Researcher: What surface does this minibinder cover on its target, a bacterial spermine synthase?

Target: MGTNASESEKVLAELACARLGAGPANVLIGGLGFGFTLRRVLELMGPTAHVQVAELLPQVVAWNREYLTAVNGQLLDDPRVEITVDDVFQVISRAHKGHYDAILLDVDNGPIAMVQDGNARLYQTQGFSAITHALKPGGRVTFWSASTDHAFAKRLSKAGFKVETVAAKAYPQARRCTHTIFVAERK

Starting binder: MKKERIRRAAIRLLRQLFEAFDYLLEVLEKNDIHDEELEKSIEQGKKKAQQFYEKYKKKHSGNEEKFEEEIEELLKELAKIIKKIKEKLEER

The predicted pose of the binder on its target:
Amino acid sequence: MGTNASESEKVLAELACARLGAGPANVLIGGLGFGFTLRRVLELMGPTAHVQVAELLPQVVAWNREYLTAVNGQLLDDPRVEITVDDVFQVISRAHKGHYDAILLDVDNGPIAMVQDGNARLYQTQGFSAITHALKPGGRVTFWSASTDHAFAKRLSKAGFKVETVAAKAYPQARRCTHTIFVAERK
Amino acid sequence: MKKERIRRAAIRLLRQLFEAFDYLLEVLEKNDIHDEELEKSIEQGKKKAQQFYEKYKKKHSGNEEKFEEEIEELLKELAKIIKKIKEKLEER
Repeated sequence: MGTNASESEKVLAELACARLGAGPANVLIGGLGFGFTLRRVLELMGPTAHVQVAELLPQVVAWNREYLTAVNGQLLDDPRVEITVDDVFQVISRAHKGHYDAILLDVDNGPIAMVQDGNARLYQTQGFSAITHALKPGGRVTFWSASTDHAFAKRLSKAGFKVETVAAKAYPQARRCTHTIFVAERK
Repeated sequence: MKKERIRRAAIRLLRQLFEAFDYLLEVLEKNDIHDEELEKSIEQGKKKAQQFYEKYKKKHSGNEEKFEEEIEELLKELAKIIKKIKEKLEER
């Protein structure tokens, strides 16, 4: 039994990764959470993909190994998975030019929450520059958000990305879309 | 710093927990599982997730030290409920 409570995380992964073939690819996921984004990426990618997950809190990793096996099985034991306990901004910043085919960002409630809390480098110019450097041309970065944010979409577009905003449901039977996925493609 | 990052992580995880518990009620209904104790457990988990979520939305709550215990409690409850649902589906 897989839970379908993860619809917005599935859409986040599909918009970033479904375009990639079964061959080698480097994928970065920022934020492990319940592992729903990672699970969907692994379902979409071939056996030679490398899927790196940056998770700031080691306890979240431990919970996935200990308690969330009922939800996702032994997700973190997949040989394609590399767990990096670090801030995703740091992981992106030290990446070689053009390393990632896709970057998926699901680290908090999204751009508005991070800006309001004062440390929002990931959602501003410095973060956009680091992401652009780390992505291949034509690569995608996707951002999960608990709410709409038209100003954020405009900032992404001004930074040179081709931007799409997608409304997503919390789960398939939800009456309304409550979450937003920002899709930004590097030119 | 660390406390603020924990608070933001808690807010996100608790919303995911609330949504997971809420979805499980639909799983019971769609599969004709009539178990009053199981339904009460799911509703209790949902209510706790909502209560903890509201606590952590308050920026100056001062209770971030219990974050790991609170999330872990709900994760254990969720995992137990999912296991019971799987067992009931296999009995059919």

Modeller: The binder's first helix crosses target G33 and F34 and meets the acidic E9, D87, D106 and D117. Its third helix rests on target W63, Y67 and L68. All structures and binding outcomes here are computational estimates, not measurements.

Researcher: The first trial is Q16E/I82T. Binder Q16 hydrogen-bonds to target E9 and touches F34; I82 grazes target A70 and V71. Does the pair favour binding or disfavour it?

Modeller: Neither, the predictions suggest, so the start remains the working design. T82 settles against both neighbours. E16 bonds to target F34's backbone, perhaps offsetting repulsion from E9 and D106.

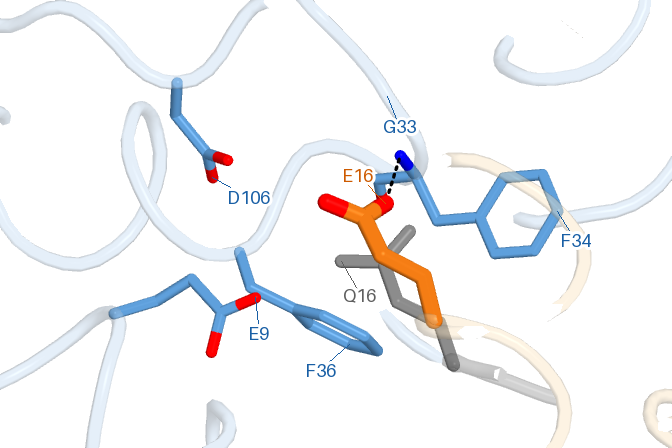
Q16E, old side chain gray and new orange, with target E9, F34 and D106 in blue. The close-ups each come from a single predicted structure, whose polar contacts are dashed; the text counts only contacts that most of the models share.

Researcher: Binder L13 lies against target G33 and F34; R15 bonds to target N109 and touches W144. Does L13S/R15N bind more tightly than the working design?

Modeller: No, less tightly, as modelled. S13 only brushes the target, and N15 keeps N109 but loses W144. Reduced packing at either position could be responsible.

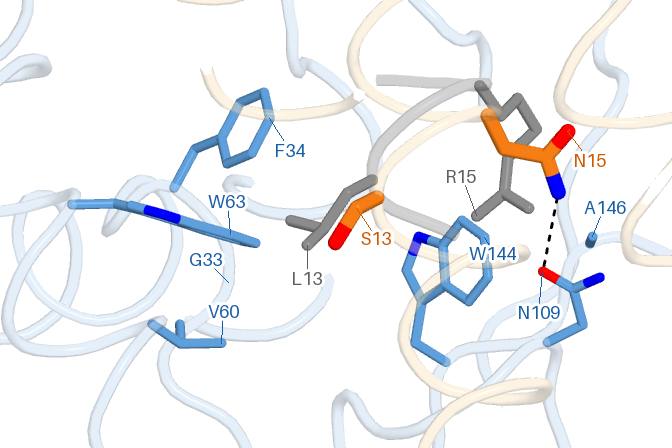
L13S/R15N with target F34, N109 and W144.

Researcher: Binder R12 forms salt bridges with target E9 and D106; L75 contacts target F34, W63, Y67 and L68. Is R12A/L75Y a gain-of-binding variant?

Modeller: No, it is predicted to be neutral. A12 trades the bridges for contact with target D108, while Y75 leaves target Y67 and bonds to G33's backbone. Gains may balance losses.

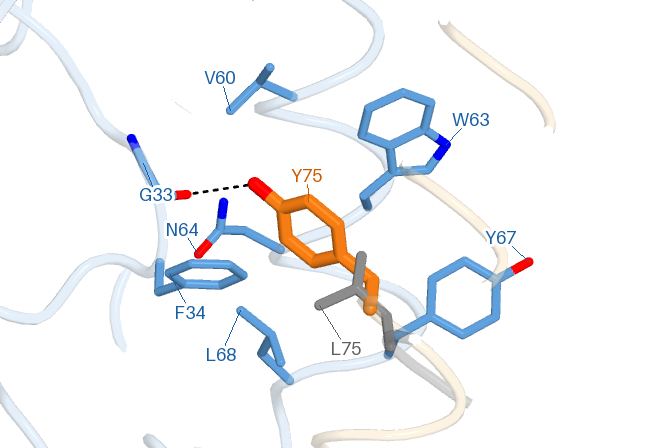
L75Y with target G33, F34, W63 and Y67.

Researcher: Binder A20 skims target A5, and E68 rests on target Q59 and W63. Does A20G/E68S help binding or hinder it?

Modeller: Neither, computationally. G20 still skims its neighbour, and the shorter S68 nearly loses both partners, suggesting those contacts contribute little.

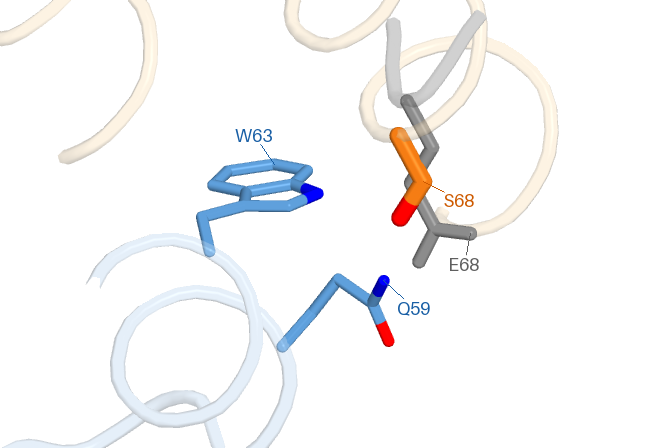
E68S with target Q59 and W63.

Researcher: L13M replaces the leucine on target G33 and F34. Does this variant bind more tightly?

Modeller: Yes, it is predicted to, and it becomes the working design. M13 keeps both contacts and reaches target W63. Its longer, flexible, nonpolar chain probably fills the space between the aromatic rings.

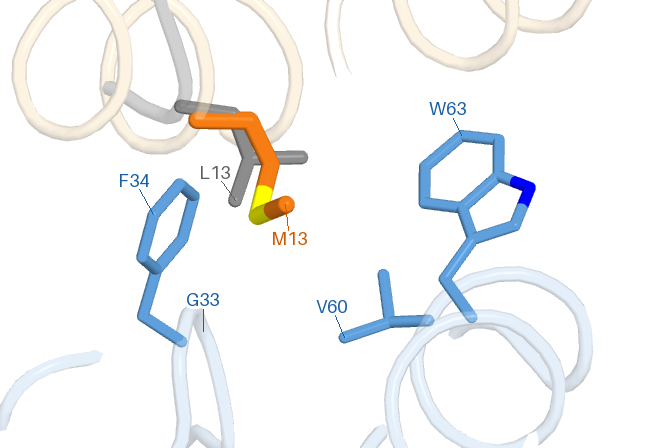
L13M with target G33, F34 and W63.

Researcher: M13Y puts a ring against those same three target residues. Should it count as a gain?

Modeller: No, it loses predicted binding, so methionine stays. Y13 keeps those contacts and adds target V60, but touching more need not mean fitting better. A rigid ring with a polar tip may sit poorly here.

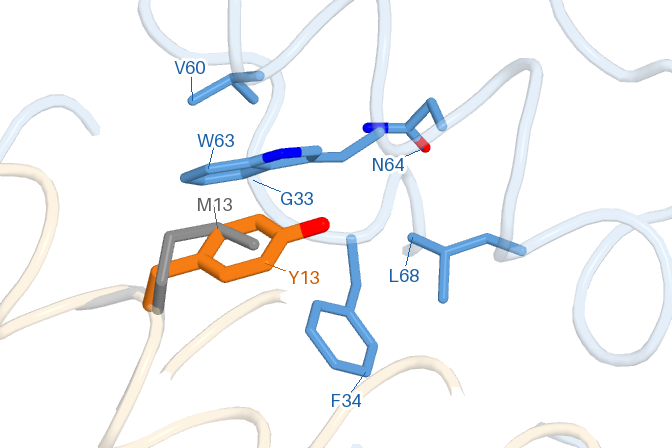
M13Y with target F34, V60 and W63.

Researcher: M13H/I71W changes that methionine and an isoleucine that also touches target W63. Is binding favoured or disfavoured?

Modeller: Strongly disfavoured, in the prediction. H13 exchanges target W63 for V60, while W71 spans target F34 and W63. Two new rings, one polar, may disrupt this hydrophobic patch, though neither can be blamed alone.

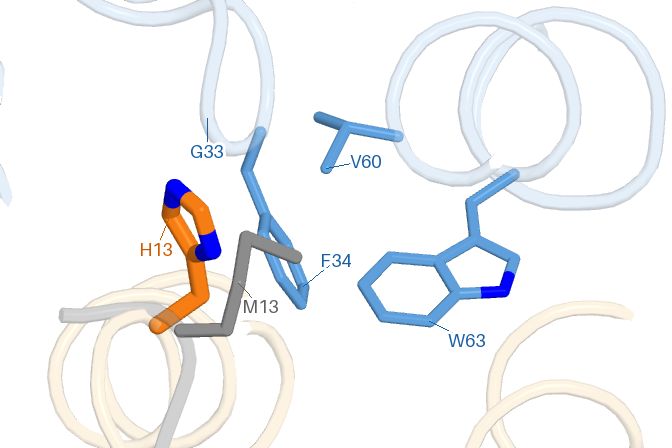
M13H with target F34, V60 and W63.

Researcher: Binder Y23 covers target M1, N4 and A5, bonding to N4; F67 touches target L57 and W63. Does Y23D/F67Y bind more tightly?

Modeller: No, about as tightly, as computed. D23 touches target T3 and bonds to N4's backbone, while the binder's new tyrosine makes only glancing contact. The effects could be small or could cancel.

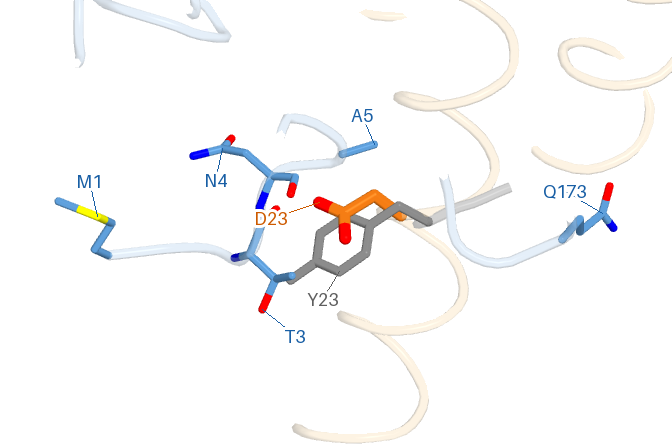
Y23D with target T3, N4 and A5.

Researcher: Binder I11 hardly reaches target N109, and L17 leans on target F34. Is I11A/L17F a gain-of-binding variant?

Modeller: No, modelled binding falls. A11 has no lasting contact. F17 still meets target F34, but binder L75 no longer does, so the larger ring may displace useful packing. The alanine could also contribute.

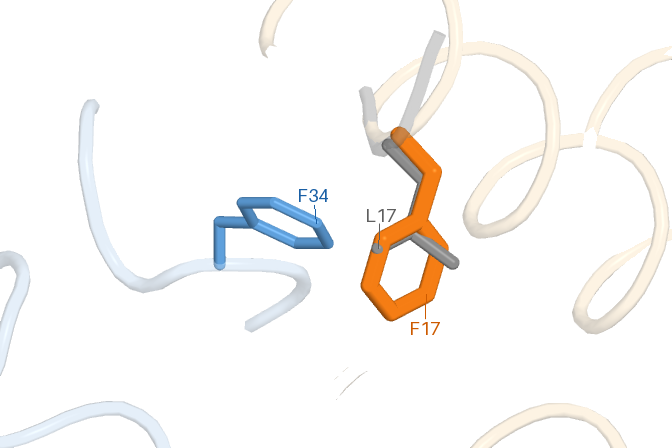
L17F with target F34.

Researcher: Binder Q16 bonds to target E9 and F34's backbone; E68 bonds to target Q59 and touches W63. Does Q16L/E68I favour binding or disfavour it?

Modeller: Neither, it seems from the predictions. L16 lies against target G33 and F34, and I68 against target Q59 and W63. Nonpolar contact may compensate for the lost hydrogen bonds.

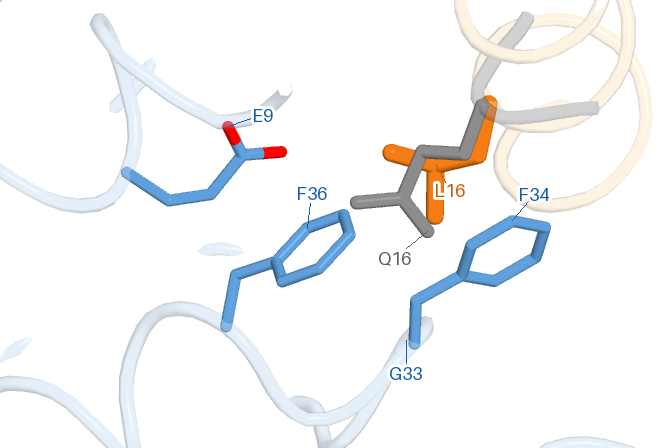
Q16L with target E9, G33 and F34.

Researcher: Binder E4 has no stable target partner in the working design, and E26 grazes target Y171 and Q173. Does E4I/E26K bind more tightly?

Modeller: No, expected binding is about equal. I4 also finds no partner, and K26 rests on target Y171, probably too peripheral a contact to matter.

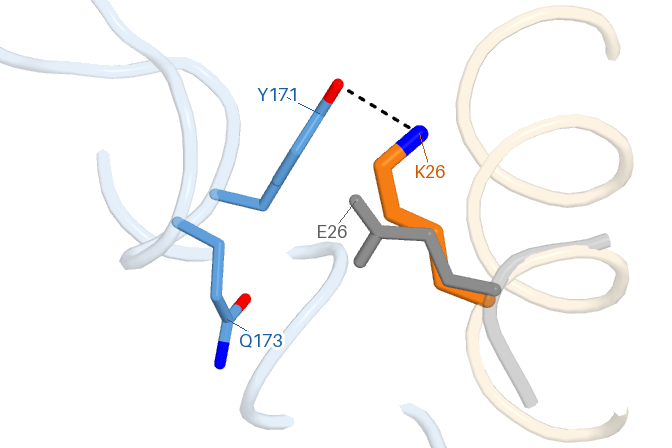
E26K with target Y171 and Q173.

Researcher: Is E26K alone, replacing that lightly touching glutamate, a gain?

Modeller: No, predicted binding is neutral. K26 again meets target Y171, so this position appears to accept either charge.

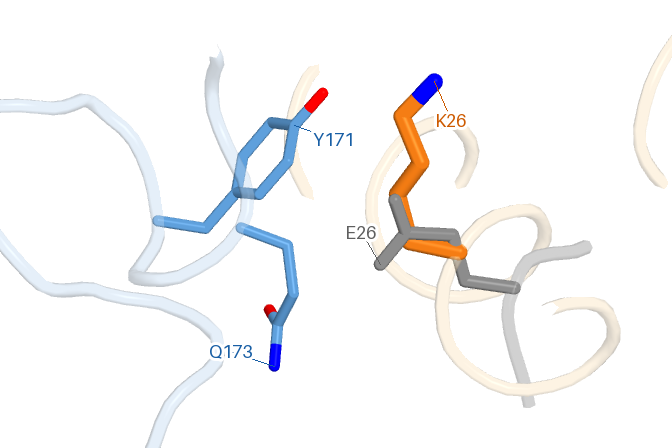
E26K alone, with target Y171 and Q173.

Researcher: Y23W enlarges the ring over target M1, N4 and A5. Does it help or hinder?

Modeller: Neither, as modelled. W23 adds target G2, T3 and Y171 but loses the hydrogen bond to N4. Covering more of a possibly mobile chain end may be worth little.

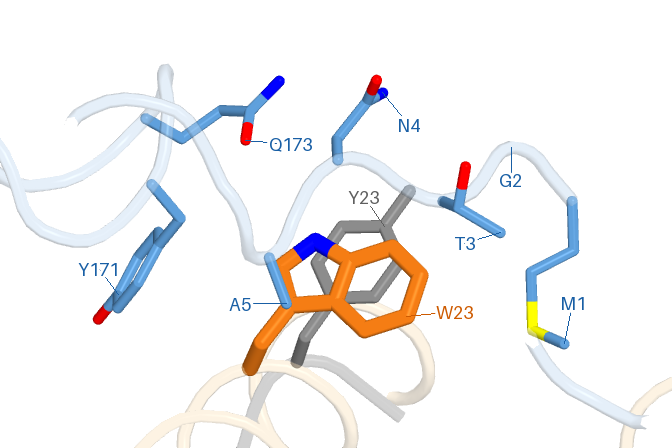
Y23W with target M1 through A5 and Y171.

Researcher: Binder A9 just reaches target L57, while E72 touches target Y67 near the like-charged E66. Does A9I/E72D bind more tightly?

Modeller: Yes, predicted binding tightens, and both swaps join the working design. I9 nestles against target L56 and L57. D72, still near target E66, hydrogen-bonds to W63 and Y67. Isoleucine plausibly fills a hydrophobic gap, and the shorter acid may align better with the rings' NH and OH groups. Either or both could explain the gain.

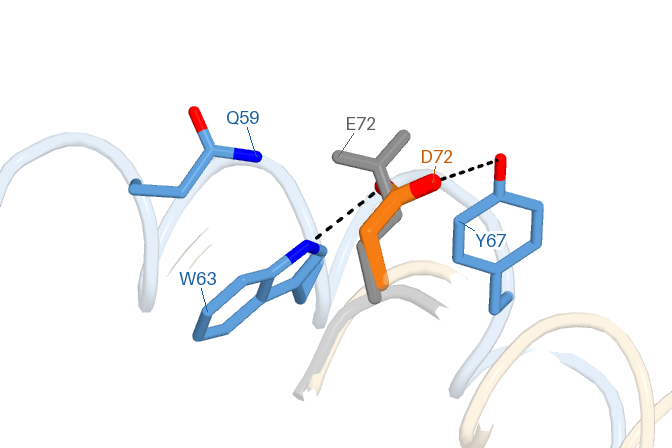
E72D with target Q59, W63 and Y67.

Researcher: Binder R5 touches target L56 and forms a salt bridge with D87; Y23 now rests on target N4 and A5. Should R5Q/Y23D count as a gain?

Modeller: Yes, it gains predicted binding, and both swaps are kept. Q5 retains target L56 and hydrogen-bonds to D87. D23 bonds to target N4 and A5's backbone, and an acid may suit this spot near a helix's start. Y23D brought no gain alongside F67Y, however, and neither swap is isolated.

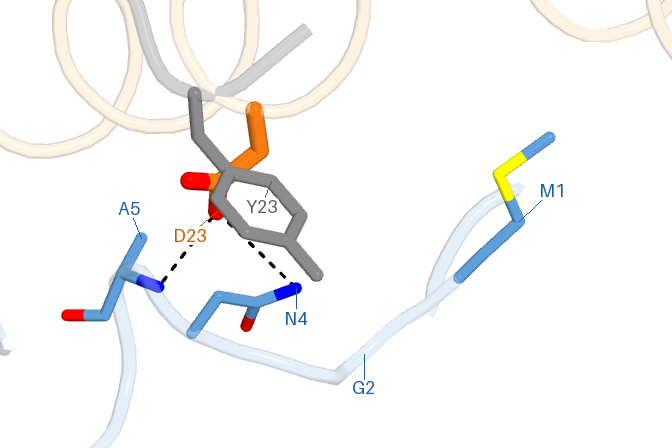
Y23D with target M1, N4 and A5.

Researcher: Binder E70 makes no sustained target contact. Does E70L favour binding or disfavour it?

Modeller: Neither, by prediction, so glutamate stays. L70 is equally uninvolved, which probably explains the result.

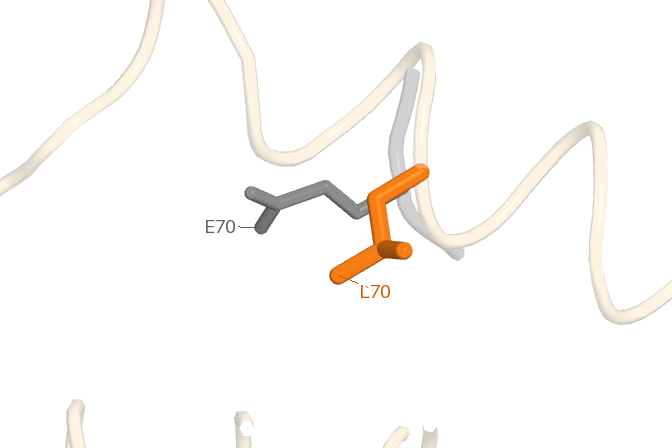
E70L, with no target residue close enough to draw.

Researcher: Which design is best overall?

Modeller: The one carrying R5Q/A9I/L13M/Y23D/E72D, predicted to bind far better than the start: MKKEQIRRIAIRMLRQLFEAFDDLLEVLEKNDIHDEELEKSIEQGKKKAQQFYEKYKKKHSGNEEKFEEEIDELLKELAKIIKKIKEKLEER

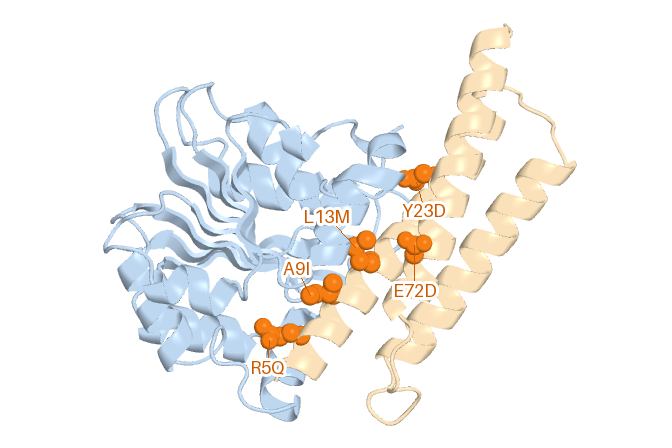
The final complex, target pale blue and binder pale orange, with changed side chains as orange spheres.

Researcher: What does this target want from a binder?

Modeller: The predictions favour nonpolar, nonaromatic side chains around target F34 and W63: methionine at binder position 13, supported by L17, I71 and L75. As pairs, they favour isoleucine at 9 against the target's leucines with aspartate at 72 bonding to its aromatic rings, and glutamine at 5 with aspartate at 23 as hydrogen-bond partners. Binder R12 and Q16 meet the target's acids, though both appear replaceable in the combinations tried.

The predictions argue against tyrosine at binder position 13 and, less certainly because the swaps are paired, against shrinking 13 and 15 or adding other rings at 13, 17 and 71. They favour a close fit on the aromatic patch over extra bulk.